# Editing a minibinder against a Strongyloidea LRRcap protein

The starting design is a 63-residue minibinder that, when modelled, has no settled way of sitting on its target. That target is an LRRcap domain-containing protein from Strongyloidea, and the sequence used may be just one domain of it. All structures and binding effects described here are computed predictions rather than measurements.

Target sequence: MQVSLRNNSLKKFPKKIIGKFPKITIFNIEGNEIEEFPQEFEELTLMKGLNAANNRLSSVPEGVFNMKHLAILDLSGNLIEDVDADRLYSSCPSLVQLNMAGNPLTEDAKKRLSTSPSKPAKTILKLD

Starting binder: EFSLAELRRRLSSGGNSSGISKAEIIEIFLSFMRLRNGEGELIEIPNEDDDKEIRVEIYDDDN

Modelled complex:
């Protein structure tokens, strides 16, 4: 199941979507004003592609760390300053593309994302 | 900013790892393009915050 909520001017994640589409593999919520995802988001463990670009997230949504099949993650254009890089790469070993461009990442955060020993060799990291 | 061309190029230079195939990765990118291009079914669901409806595009991919 592939689901898009792009460009809905959402301020809060509509958590009922999770119960309605429990087998989402491709999810696009790009271009909203969401500050956080609900805990129930962790239930979408079949996720392969997540686009949450251009929202108001201050951190990687906690549910992402349960998405061991995640291949494409776009968090560009958010308000994220830091990422637990080792945890992210260890939790998502299939990750092929991670887009963090347009986030106010600290220089230490950028370094950890680039040099983490857990980073899969094939992962394409976009910082700018 | 999806770059399918860059992804295809980088996948061509790497072997299979982590159990995900090149074809599956390309299909993920194409899936994002289909939803962005309005090729999905449009439905509306209630917004919890203001009782207005949220426009949802869905695509059932036979899986």
């Amino acid at each position: 199941m592939q689901v898009s909520l792009r460009n809905n001017s959402l301020k809060k994640f509509p958590k009922k979507i999770i119960g309605k589409f429990p087998k989402i593999t491709i999810f696009n919520i790009e271009g909203n004003e969401i500050e956080e995802f609900p805990q129930e988001f962790e239930e979408l463990t079949l996720m392969k592609g997540l686009n949450a670009a251009n929202n108001r997230l201050s951190s990687v949504p906690e549910g992402v760390f349960n998405m061991k099949h995640l291949a494409i993650l776009d968090l560009s254009g958010n308000l994220i300053e830091d990422v637990d890089a080792d945890r992210l790469y260890s939790s998502c070993p299939s990750l092929v593309q991670l887009n963090m461009a347009g986030n106010p990442l600290t220089e230490d955060a950028k370094k950890r994302l680039s040099t983490s020993p857990s980073k899969p060799a094939k992962t394409i990291l976009k910082l700018d | 900013e999806f770059s399918l061309a860059e992804l295809r190029r980088r996948l061509s230079s790497g072997g299979n790892s982590s159990g995900i195939s090149k074809a599956e990765i390309i299909e993920i990118f194409l899936s994002f393009m289909r939803l962005r291009n309005g090729e999905g079914e449009l439905i509306e669901i209630p917004n919890e915050d203001d009782d207005k409806e949220i426009r949802v595009e869905i695509y059932d991919d036979d899986n």

Each mutant is built on the best design so far, called the baseline, and compared with it. Edits are always in the binder, and residues of the target are identified as such.

1. G15→D + I54→N is predicted to be deleterious. A loop glycine gains an acidic side chain, and a hydrophobic residue in the second strand turns polar. Neither design docks convincingly, so no contacts can explain the difference. The starting design remains the baseline.

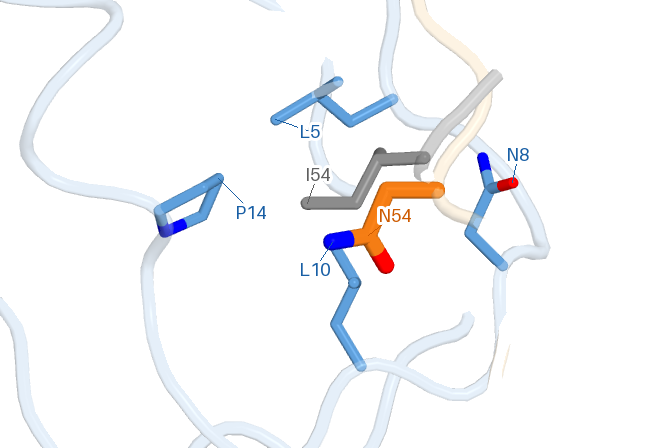
I54→N near target L5, N8, L10 and P14, with the old side chain in gray, the new one in orange and target residues in blue. Here and below, any dashes link polar atoms that lie close in one sampled model; the text goes by what most predictions agree on, which may be fewer bonds.

2. S17→V + E57→Y is predicted to be beneficial, and the binder now takes up a definite position. V17, in a loop, rests against target V96 and K122, where a valine plausibly suits the nonpolar carbons better than serine. Y57, in the second strand, forms a backbone-to-backbone hydrogen bond with target S4. That bond needs no particular side chain, though tyrosine generally favors strands. Either edit could be responsible, and both are carried forward.

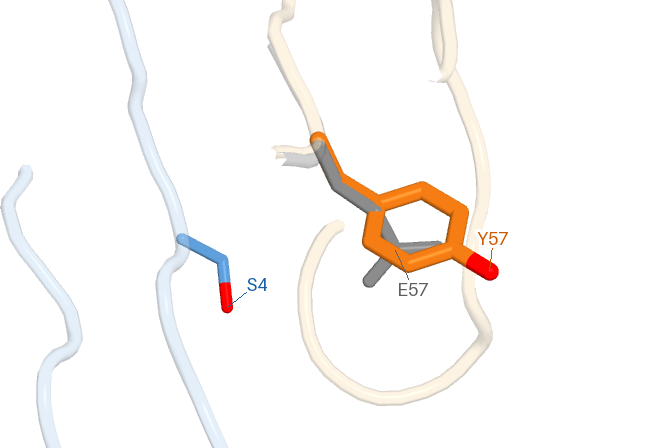
E57→Y beside target S4.

3. E48→D comes out neutral in the prediction. This loop residue forms a salt bridge with target K16, and the shorter aspartate keeps both the charge and the bridge. The baseline retains E48.

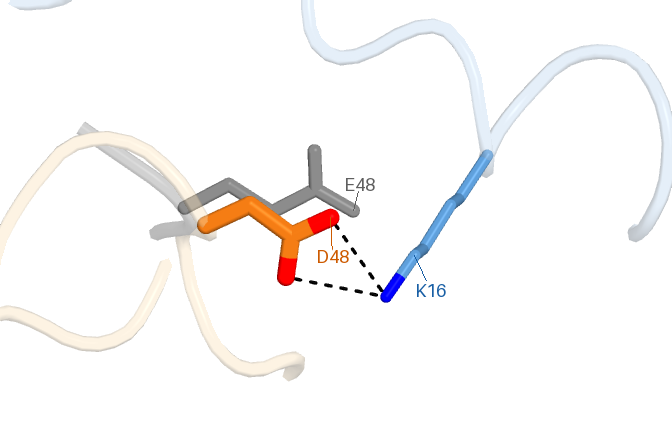
E48→D beside target K16.

4. For E48→P + Y59→R, the predicted effect is beneficial. Proline gives up the salt bridge to target K16, which therefore seems dispensable. In the second strand, R59 preserves the tyrosine's backbone pairing and packing with target Q2 and adds another hydrogen bond to it. Binder D61 shifts its packing from target Q2 to T25, while binder I45 leaves target I17. The added bond may help, but its effect is not isolated. Both edits join the baseline.

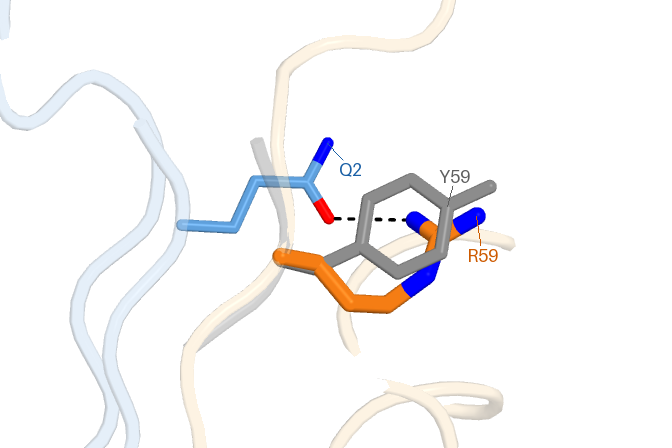
Y59→R beside target Q2.

5. R36→Q + K52→I is predicted to be strongly deleterious, leaving no reliable binding position, and is dropped. R36, in the second helix, lies against target R6, so removing its positive charge might seem helpful, but its long side chain also supplies packing. K52 only grazes target S9, and isoleucine may be a poor fit for that loop. The damage could come from either edit.

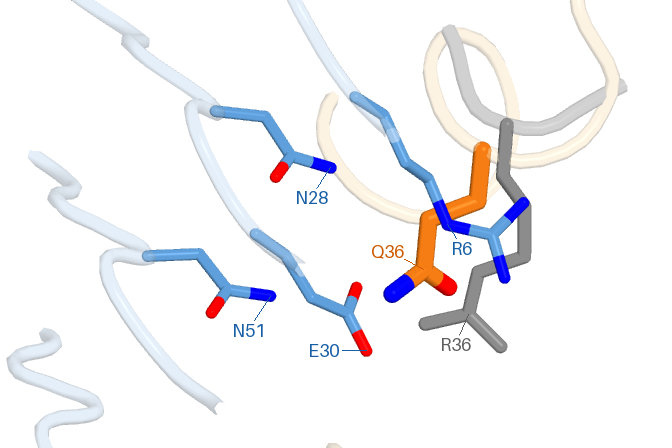
R36→Q with target R6, N28, E30 and N51.

6. S18→T + L35→T is also expected to be strongly deleterious, again without a settled docking position. Loop residue S18 only brushes target P93 and S94, whereas L35, in the second helix, sits against target Q2 and S4. That makes L35→T the likelier culprit, since threonine is shorter, more polar and less comfortable in a helix. Neither edit is kept.

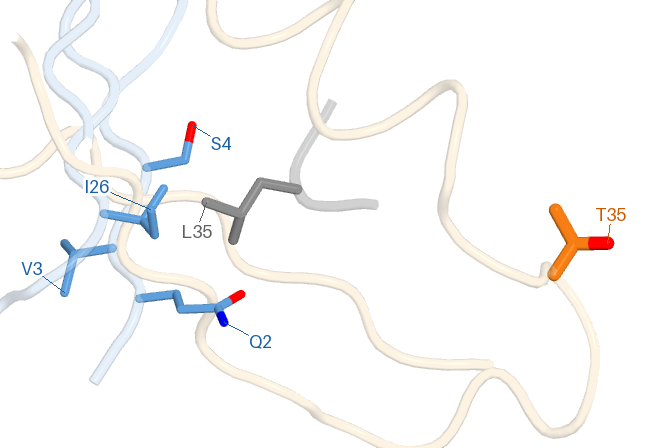
L35→T, with the mutant laid onto the earlier design's pose, near target Q2, V3, S4 and I26.

7. The prediction for F29→S + D61→T is deleterious. F29 covers target I72 from the second helix, and serine hardly reaches it. Loop residue D61 hydrogen-bonds to target T25 and the backbone of target M1, while threonine bonds to target Q2 instead. New packing by binder I45 on target I17 and binder D60 on target M1 apparently fails to compensate, and the baseline stands.

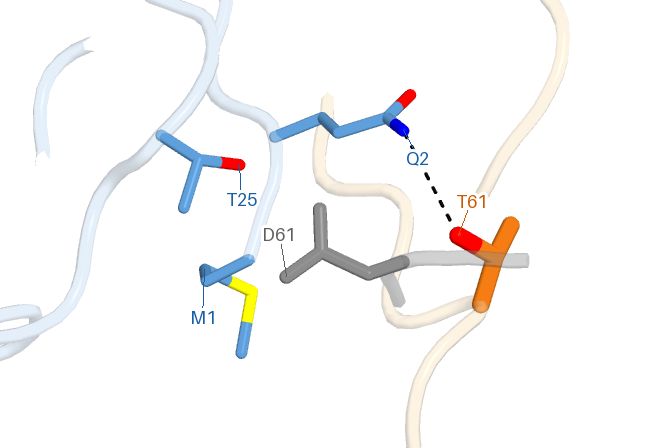
D61→T with target M1, Q2 and T25.

8. E1→Y + I58→Y is predicted to be neutral. The first edit removes a negative charge near target E30, though Y1 makes only glancing contacts. In the second strand, Y58 reaches target M1 and V3 as well as F21, which isoleucine already touches. Meanwhile, binder F29 loses its hold on target I72. Gains and losses may cancel, and neither edit is adopted.

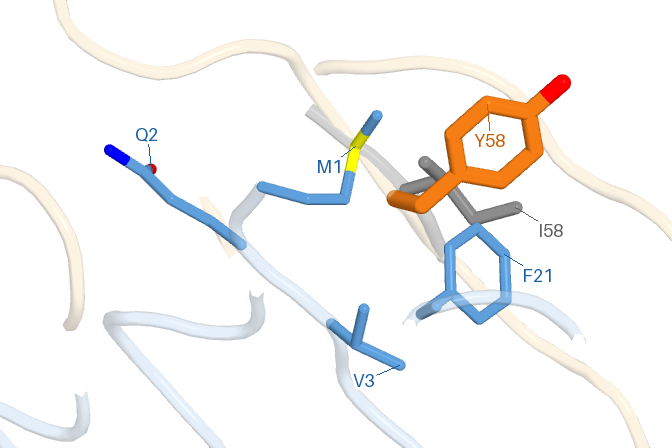
I58→Y with target M1, Q2, V3 and F21.

9. F2→W + R36→M has a strongly deleterious predicted effect, with no dependable placement on the target. F2 only skims target Q97 in the baseline, and the larger tryptophan may be hard to accommodate. Both mutants that replace R36 have lost their docking, which hints that the arginine matters, although each carries another edit. The baseline is unchanged.

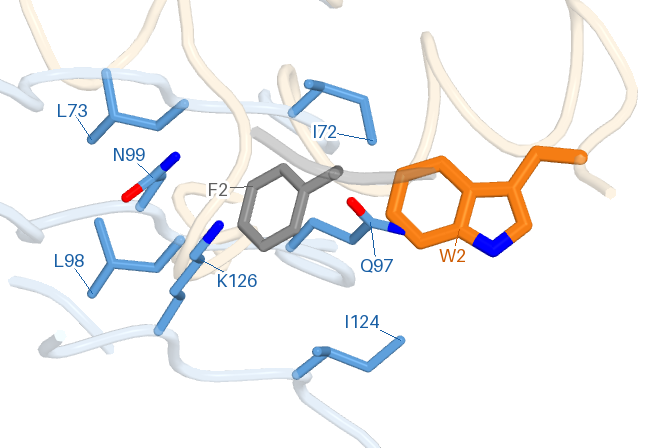
F2→W, with the mutant laid onto the earlier design's pose, among target I72, L73, Q97, L98, N99, I124 and K126.

10. I58→L is predicted to be strongly beneficial. Leucine keeps the contact with target F21 and adds target V3. It is the same size as isoleucine but branches farther from the backbone, so shape is a likely explanation. Merely reaching V3 seems insufficient, since Y58 does that too. The wider interface also shifts: binder R10 engages target K122 and the backbone of T123, despite approaching the positive K119, while binder I28 and F32 leave target I26 and N28, respectively. L58 enters the baseline.

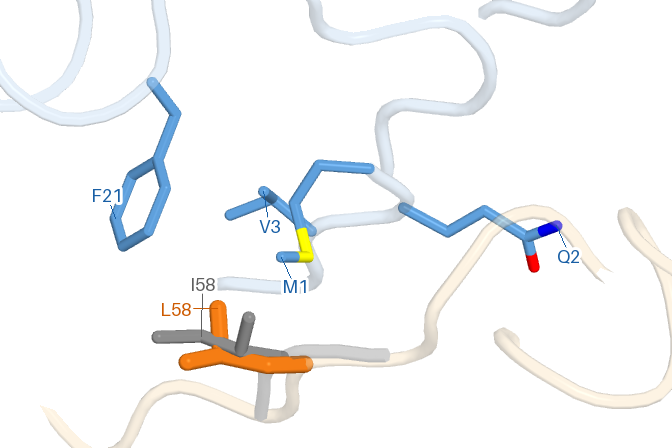
I58→L with target M1, Q2, V3 and F21.

11. G14→S + I54→G is strongly deleterious in the prediction, and the binder no longer finds a clear seat. The backbone of G14 hydrogen-bonds to target K122, possibly using a loop shape that glycine adopts most easily. I54 nestles against target N8, L10 and P14, and glycine removes that packing while probably loosening the strand. Both edits are discarded.

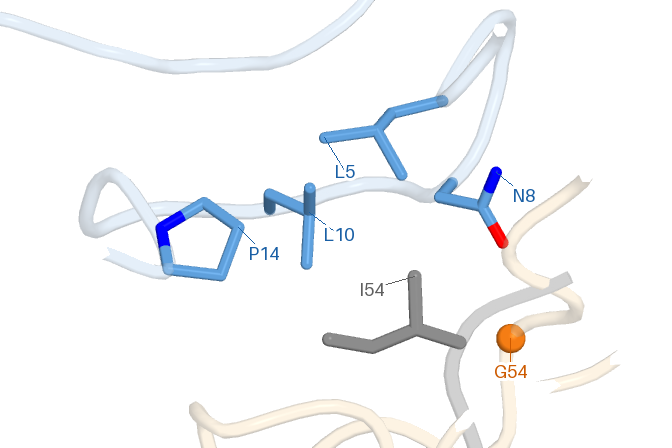
I54→G with target L5, N8, L10 and P14.

12. I20→S + V56→I is predicted to be strongly deleterious and is not kept. Loop residue I20 leans on target S94, which serine scarcely touches. Position 56 contacts target L5 with either side chain. Binder L7 and R10 also lose their packing on target V96 and K122, respectively. A bulky residue at 20 may brace this side of the interface, though the extra bulk at 56 could also be at fault.

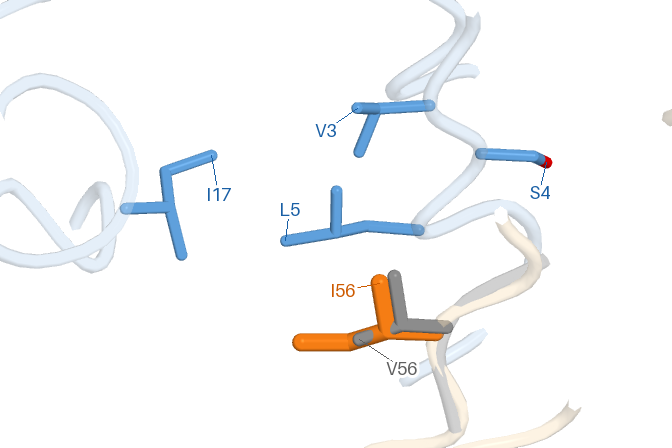
V56→I with target V3, S4, L5 and I17.

13. S18→P + I20→Y brings a beneficial predicted change. Position 18 trades its contacts with target P93 for a backbone hydrogen bond to target S94. Y20 maintains the packing on S94 and adds a hydrogen bond to the backbone of target H69. Binder R10 and S13 gain backbone hydrogen bonds to target K122. Proline may stiffen the loop while tyrosine supplies bulk and a polar tip, and the pair is carried forward.

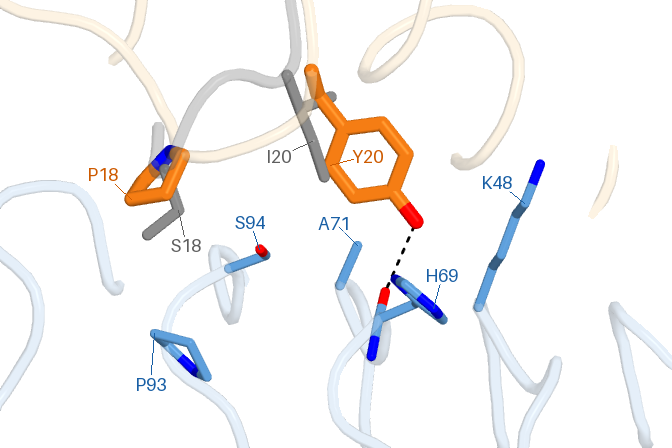
S18→P and I20→Y with target K48, H69, A71, P93 and S94.

14. F29→L + Y57→D is predicted to be strongly deleterious. L29 still touches target I72 but loses target Q97, and binder S13 loses its backbone bond to target K122. D57 retains the backbone pairing with target S4. These modest changes do not fully explain so large a drop, and aspartate's poor fit to strands may contribute. The baseline stays.

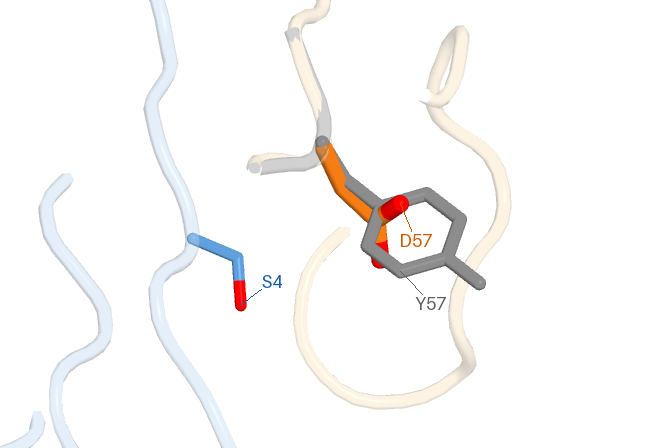
Y57→D beside target S4.

15. With F29→Y + L58→I, the predicted effect is neutral. Y29 covers target I72 and Q97 as phenylalanine does. I58 keeps target F21 but exchanges V3 for M1, and binder S13 loses its backbone bond to target K122. The result is surprising given leucine's earlier advantage. Tyrosine may compensate, or leucine may matter less with the remodelled loop, and the contacts do not settle which. F29 and L58 are retained.

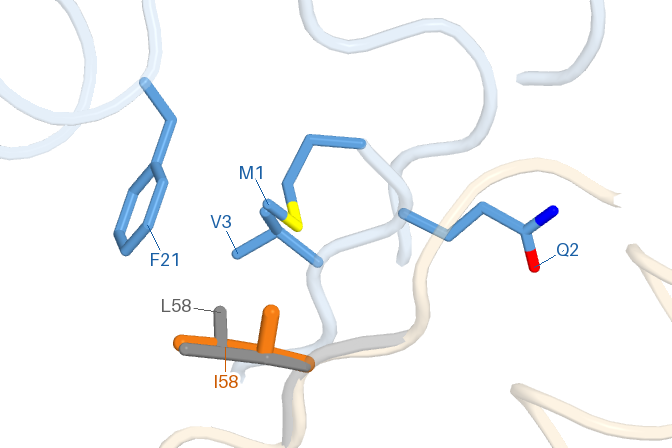
L58→I with target M1, Q2, V3 and F21.

16. L58→A + D61→L is expected to be strongly deleterious. Alanine touches target F21 but no longer reaches V3. L61 lies against target Q2, and its side chain cannot make aspartate's hydrogen bonds to target M1 and T25. Binder I54 and R55 lose contacts with target N8, and binder R36 loses a salt bridge to target E30. Although binder L35 and N37 gain contacts, the strand seems less securely seated, and the mutant is set aside.

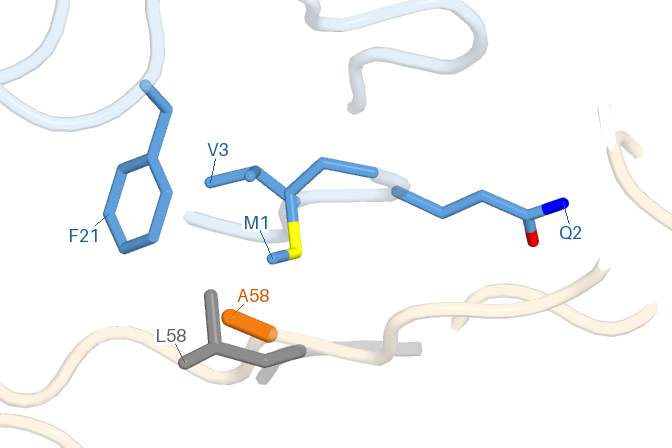
L58→A with target M1, Q2, V3 and F21.

17. F32→W is predicted to be neutral. From the second helix, either ring covers target G49, L50, N51 and I72, and tryptophan also reaches target D74. Binder L7 and R36 gain some packing, while binder I28 loses target A71. The site appears to have room for a larger ring without rewarding it, so F32 stays.

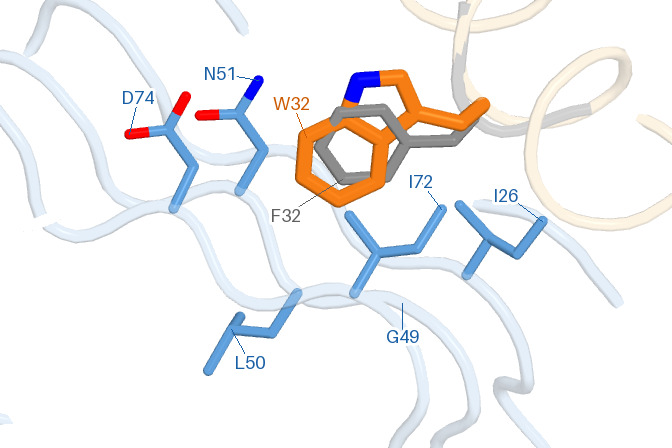
F32→W with target I26, G49, L50, N51, I72 and D74.

The best design overall is mutant 13, which carries S17→V + S18→P + I20→Y + E48→P + E57→Y + I58→L + Y59→R. Together these edits are predicted to be strongly beneficial relative to the start, and the interface is modelled with confidence.

Final binder: EFSLAELRRRLSSGGNVPGYSKAEIIEIFLSFMRLRNGEGELIEIPNPDDDKEIRVYLRDDDN

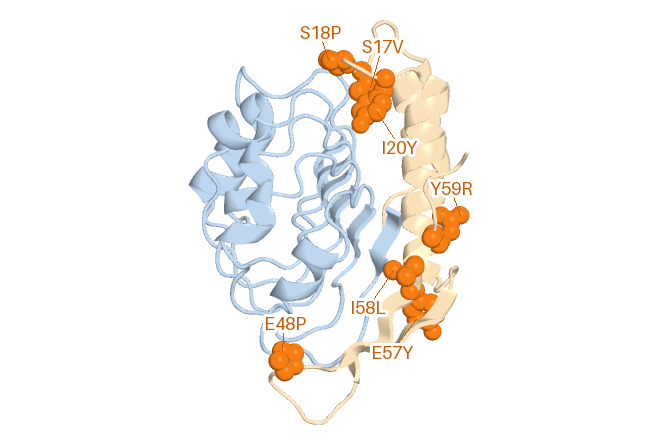
The final complex, with the target in pale blue, the binder in pale orange and side chains that differ from the start as orange spheres.

What does this target want from a binder? The predictions favor a strand that pairs with the target's first strand, with the backbones of binder 57 and 59 bonded to target S4 and Q2. Tyrosine and arginine serve well there. Hydrophobic side chains support the pairing: I54 against target L10 and P14, V56 against target L5, and L58 against target V3 and F21. Leucine at 58 is the only gain traced to a single edit, though its advantage may depend on context. Just beyond the strand, D61 supplies hydrogen bonds to target M1 and T25.

On the second helix, the predictions favor aromatic rings at 29 and 32 over target I72, leucine at 35 against the target's first strand, and arginine at 36 within reach of target E30. In the preceding loop, they favor V17, P18 and Y20 around target S94, with binder R10, S13 and G14 hydrogen-bonding to target K122. Binder F2 adds packing around target Q97.

The warnings are less certain because they come from paired edits. The predictions argue against small or polar replacements that strip away packing at 20, 29, 35, 54 or 58, against an acidic residue at 57, and against giving up G14, R36 or D61. Extra bulk alone brings no predicted reward at 32, so the favored side chains are those that fit the target surface while suiting the binder's own strand, helix or loop.